Designing a minibinder against GABARAPL2

The target is gamma-aminobutyric acid receptor-associated protein-like 2 (GABARAPL2).

Target sequence: MGGAGEPRRPEPEVSSEGGSALLLLSSLSSVGTMKWMFKEDHSLEHRCVESAKIRAKYPDRVPVIVEKVSGSQIVDIDKRKYLVPSDITVAQFMWIIRKRIQLPSEKAIFLFVDKTVPQSSLTMGQLYEKEKDEDGFLYVAYSGENTFGV

Starting binder sequence: DNDDSDAGEKKSDLMKLVREFRRNAGPEVAAIITMYEYARKIQQLKPKLSKAQLRKLVESQRAEAKKTKLYKKFKGMFEDFFEIQRKYVAQ

Backbone model:
Amino acid sequence: MGGAGEPRRPEPEVSSEGGSALLLLSSLSSVGTMKWMFKEDHSLEHRCVESAKIRAKYPDRVPVIVEKVSGSQIVDIDKRKYLVPSDITVAQFMWIIRKRIQLPSEKAIFLFVDKTVPQSSLTMGQLYEKEKDEDGFLYVAYSGENTFGV
Amino acid sequence: DNDDSDAGEKKSDLMKLVREFRRNAGPEVAAIITMYEYARKIQQLKPKLSKAQLRKLVESQRAEAKKTKLYKKFKGMFEDFFEIQRKYVAQ
Repeated sequence: MGGAGEPRRPEPEVSSEGGSALLLLSSLSSVGTMKWMFKEDHSLEHRCVESAKIRAKYPDRVPVIVEKVSGSQIVDIDKRKYLVPSDITVAQFMWIIRKRIQLPSEKAIFLFVDKTVPQSSLTMGQLYEKEKDEDGFLYVAYSGENTFGV
Repeated sequence: DNDDSDAGEKKSDLMKLVREFRRNAGPEVAAIITMYEYARKIQQLKPKLSKAQLRKLVESQRAEAKKTKLYKKFKGMFEDFFEIQRKYVAQ
């Protein structure tokens, strides 16, 4: 009797290693609705050339794109492209973004890379190397929520 | 208006914020780190725990935070953060 723990649809062979793939697709669907205006405004070729120029000219910095999560109630940032010193931490960068948008001292903010909250102790250089896009920019979303908007 | 500057000329503006951070921001950054680590724990556990268990964890984190000098100093930020976390775990 091998059917123990069987749901009504034991159909996992079509869905690969199961729940992880389904959760990933759900997460990718949420990320799939996030539209990076920087990518809309600049071709992949132009973004690659620009990031390479920045890295060559400023080797101690990493190029970062910062955009608000669509639908979040938090204030929009007025500039999206940053040359960030590679030796500051994620926590320090969060503080800088708070000041850039003049967020009141009683309001919290969240930064997301690939829909997750990165470790605050990583340096921005470490985060860049782990999470940079194919175009050579690191994309960081911010929100006043701990989820991508709705 | 600074919007028409290229990335190289904005170097000075960002470095002003980095220097301001180094002078004055220690306790505020400590509060941000504390809240960030609370948030990471909730995010990691969300697929593993029930909504009721997550809600209890958020309130336990709040109770722990309330005992600290950081909470007393940044009470508004912590309370906003915990309200955001309550909404997150209710989804």

All structures and binding outcomes here are computed predictions, and none has been measured in the laboratory.

The first variant changes R to F at position 22, in the binder's first helix, and is predicted to bind more weakly than the start. R22 has no stable contact with the target, and F22 cannot be placed reliably, so the contacts do not explain the loss. The starting design remains the current lead, on which each variant is built until one beats it.

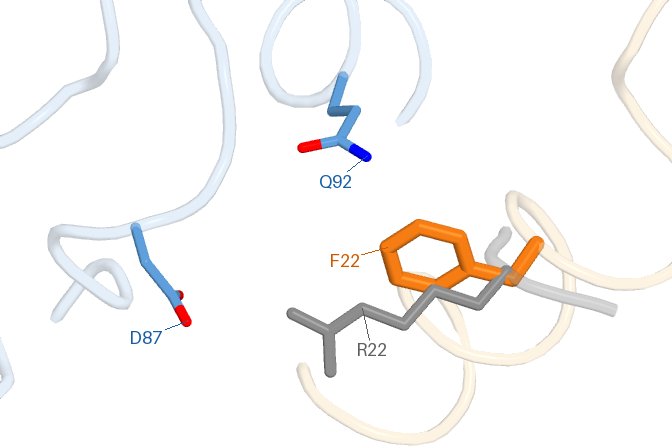
R to F at position 22, with the old side chain in gray, the new one in orange, and target residues D87 and Q92 in blue. In every panel, a dashed line is a polar contact in that particular model; the discussion ignores those that don't recur across predictions.

Changing E to D at position 20, also in helix 1, leaves the prediction about level. E20 rests against the target's W95, which the shorter aspartate only grazes. Binder K11 and L14 also lose their packing on target R61 and V84, apparently at little cost.

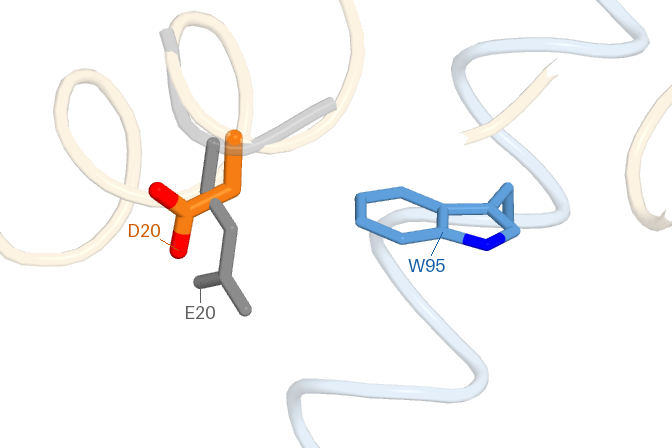
E to D at position 20, beside target W95.

In helix 4, I to Y at position 84 comes out behind in the prediction. I84 fits against the target's F110, G144 and E145. A larger, rigid ring may not fit that space, but the tyrosine's placement is uncertain, so this explanation is tentative.

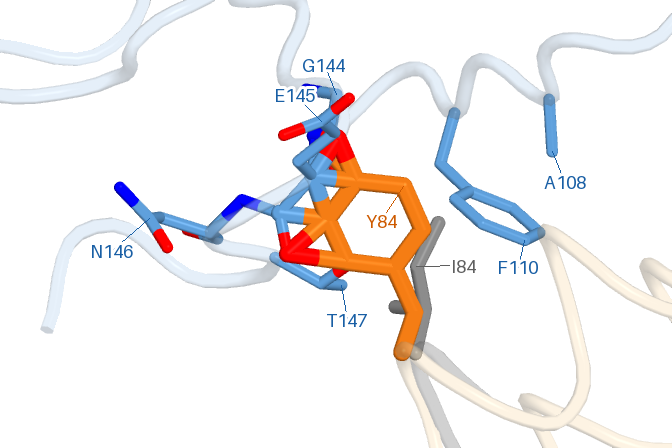
I to Y at position 84, among target residues including F110, G144 and E145.

With F to M at position 21, in helix 1, the design is predicted to bind far more tightly. Both side chains lie against the target's Q92 and W95, and the differences appear around them. Binder V18 now meets target P85, binder R22 forms a salt bridge with target D87, and binder V29 reaches target A91, while binder A7 and K10 leave target L83 and K79. Flexible methionine may let this stretch of helix settle better than a rigid ring allows. This variant becomes the current lead, and M21 is carried forward.

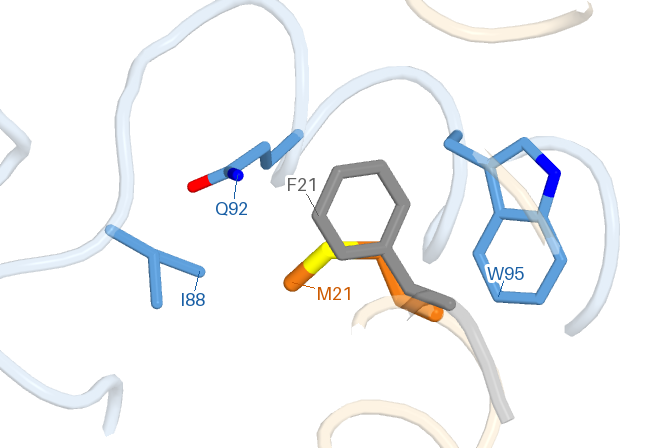
F to M at position 21, with target I88, Q92 and W95.

D to H at position 80, in helix 4, makes little difference to predicted binding. Histidine keeps the packing against target K107 and the hydrogen bond to the backbone of target A108, but gives up the salt bridge to K107. That charge pair therefore seems dispensable.

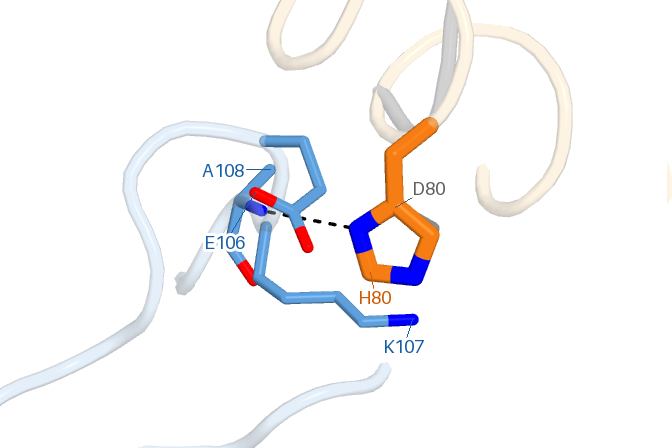
D to H at position 80, with target E106, K107 and A108.

The change of E to L at position 28, in helix 1, comes out far behind in the prediction. E28 lies against the target's W95, hydrogen bonds to it, and forms salt bridges with the target's R98 and K99. Leucine retains only the packing, and a new contact between binder L17 and target K99 does not compensate. The polar interactions probably supply much of this position's value.

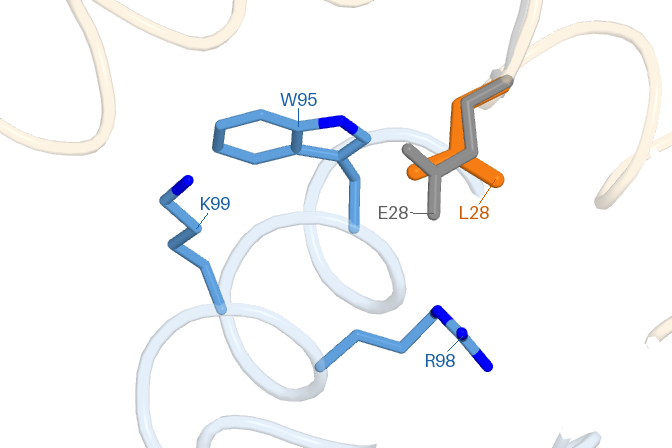
E to L at position 28, with target W95, R98 and K99.

A variant with G to K at position 76, in helix 4, is predicted to bind more weakly. Glycine hardly reaches the target's E106, whereas lysine lies against it, but binder I84 loses contact with target N146. The added side chain may disturb how the helix sits.

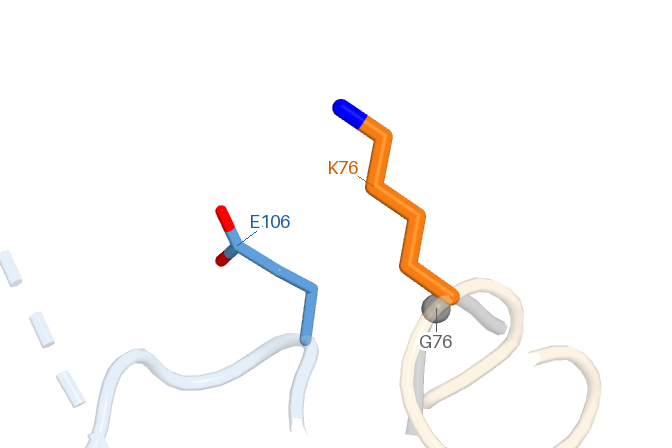
G to K at position 76, beside target E106.

E to D at position 28 falls behind the current lead in the prediction. Aspartate keeps the negative charge and still touches target W95, yet like leucine it loses the hydrogen bond and the salt bridges. Gains elsewhere, binder K11 with target Y58 and binder M77 with target E106, do not make up for this. Together, the two substitutions suggest that the site needs both glutamate's charge and its reach.

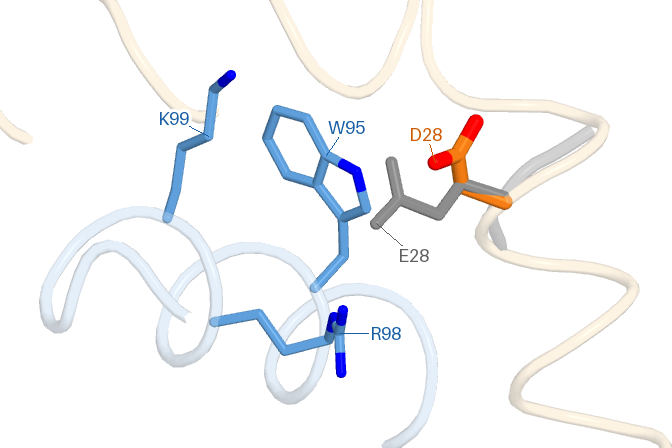
E to D at position 28, with target W95, R98 and K99.

Near the start of helix 1, A to D at position 7 leaves predicted binding essentially unchanged. Alanine only brushes the target's Y58, and aspartate sits near the target's similarly charged E50. Any repulsion seems to matter little at this edge of the interface.

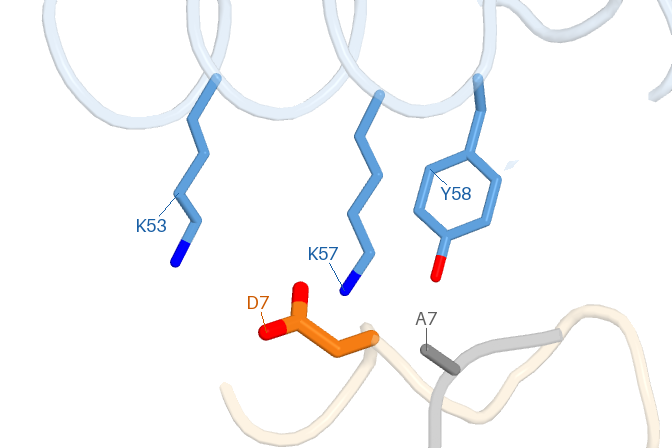
A to D at position 7, with target K53, K57 and Y58.

A to V at position 39, late in helix 1, roughly ties with the current lead in the prediction. Where alanine skims the target's F110, valine packs against both F110 and V117, and binder Q43 also reaches target V117. More nonpolar contact does not automatically improve a design.

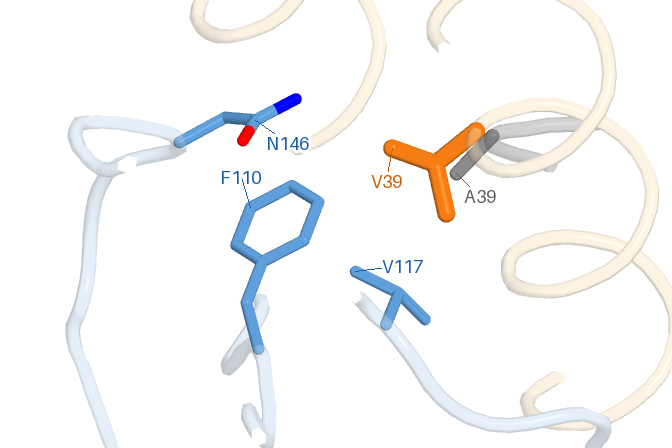
A to V at position 39, with target F110, V117 and N146.

The prediction also holds steady for Y to R at position 88, in helix 4. Tyrosine leans on the target's N146 and F148. Arginine keeps N146 and trades F148 for a hydrogen bond to the backbone of target V150, while binder Q85 loses its hydrogen bond to N146. The gains and losses may simply cancel.

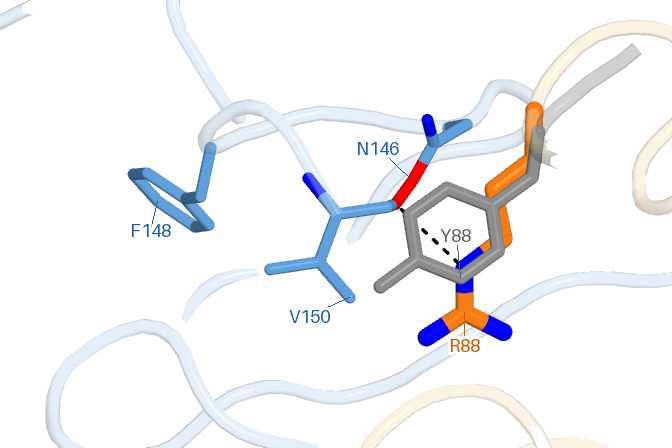
Y to R at position 88, with target N146, F148 and V150.

Weaker binding is predicted for I to Y at position 32, in helix 1. I32 nestles among the target's A91, M94, W95 and R98. Tyrosine adds a hydrogen bond to R98 but loses A91, and binder E28 loses its salt bridge to target K99, although binder K10 and K11 gain some packing farther away. The bulky ring plausibly upsets a closely fitted patch.

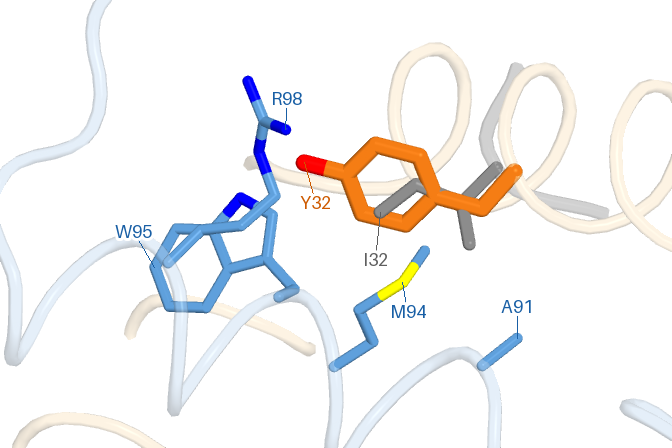
I to Y at position 32, with target A91, M94, W95 and R98.

Changing M to D at position 77, in helix 4, puts the design behind in the prediction. Methionine lies against the target's R98 and A108, while aspartate makes no lasting contact, and the binder shifts on the target. Among other rearrangements, binder E28 loses its salt bridge to target R98 and binder D80 its packing on target K107. A long nonpolar side chain seems to help hold the binder in place, even beside a positively charged residue.

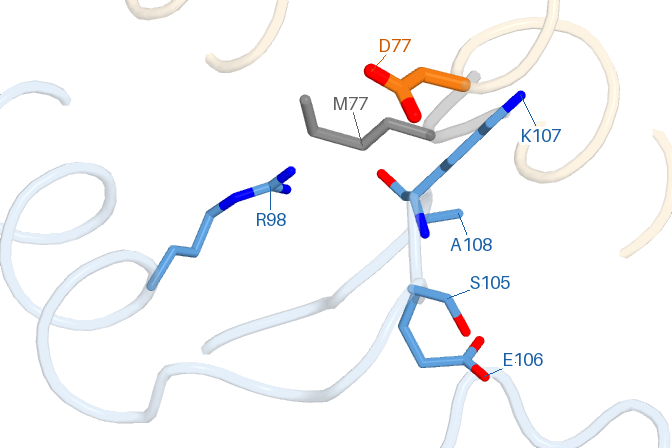
M to D at position 77, with target residues including R98, K107 and A108.

With V to L at position 29, in helix 1, the binder is predicted to bind more weakly. Valine touches the target's A91, Q92 and W95, whereas leucine keeps A91 and Q92 but loses the tryptophan. New contacts from binder E37 and Q43 do not offset this. Valine's compact, branched shape probably suits the spot better.

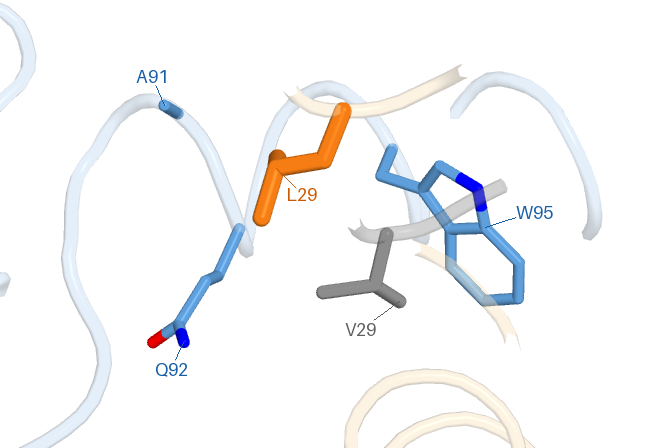
V to L at position 29, with target A91, Q92 and W95.

At the binder's C-terminus, Q to L at position 91 comes out about even in the prediction. Glutamine scarcely meets the target's V150, and leucine has no consistent partner, so there appears to be little to gain or lose.

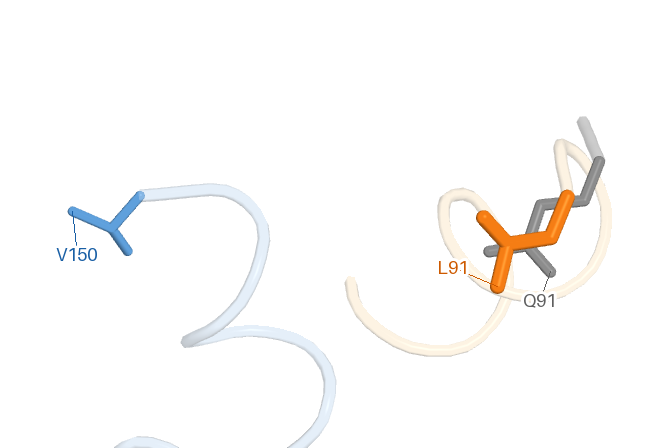
Q to L at position 91, near target V150.

A to L at position 7 neither helps nor hurts appreciably in the prediction. Leucine turns alanine's glancing touch on target Y58 into real packing. Since aspartate is tolerated too, this position seems to contribute little.

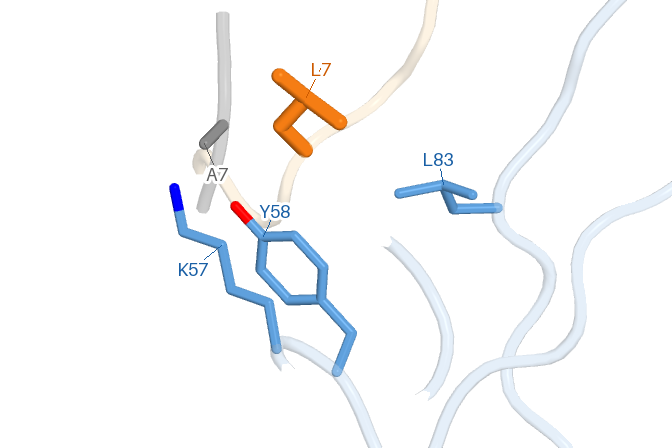
A to L at position 7, with target K57, Y58 and L83.

A variant with Y to N at position 36, in helix 1, is predicted to bind more tightly. Tyrosine lies against the target's M94, V117 and S120 and hydrogen bonds to the backbone of target L111. Asparagine keeps M94 and S120 and bonds to the backbone of target P118 instead. Binder A39 and Q43 now pack against target F110 and V117 respectively, suggesting that the smaller polar residue lets this end of the helix sit closer. The change is kept.

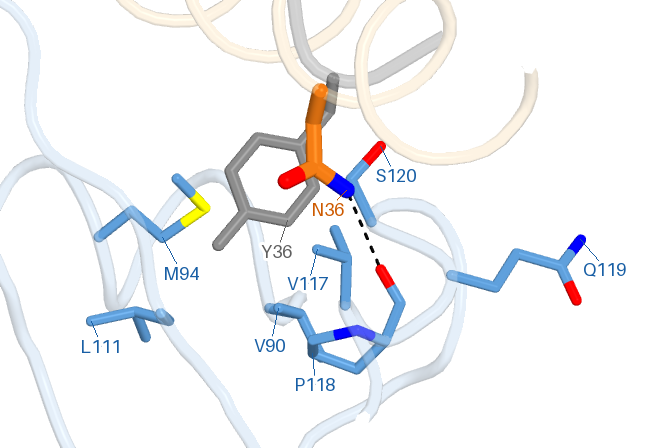
Y to N at position 36, with target residues including M94, L111, P118 and S120.

The best design overall combines F to M at position 21 with Y to N at position 36. It is predicted to bind far more tightly than the start, and its interface is modelled with confidence.

Final binder sequence: DNDDSDAGEKKSDLMKLVREMRRNAGPEVAAIITMNEYARKIQQLKPKLSKAQLRKLVESQRAEAKKTKLYKKFKGMFEDFFEIQRKYVAQ

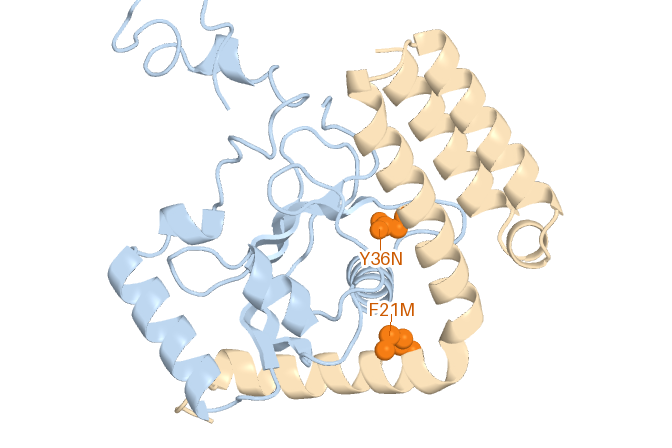
The final complex, with the target in pale blue, the binder in pale orange, and the side chains that differ from the start as orange spheres.

The predictions favor a binder that fits closely around the target's helix from A91 to K99, especially W95. On the binder, that means flexible methionine at 21, glutamate at 28 to reach the target's R98 and K99, compact branched residues at 29 and 32, and a long nonpolar side chain at 77. Toward the target's F110 and the loop around P118, they favor isoleucine at binder position 84 and a small side chain able to hydrogen bond to backbone at 36. Binder positions 7, 20, 39, 80, 88 and 91 tolerate the substitutions tried, without gain.

The predictions argue against aromatic rings at binder positions 21, 22, 32, 36 and 84, leucine at 29, lysine at 76 and aspartate at 77. They also disfavor shortening the binder's E28 and, most strongly, replacing it with nonpolar leucine.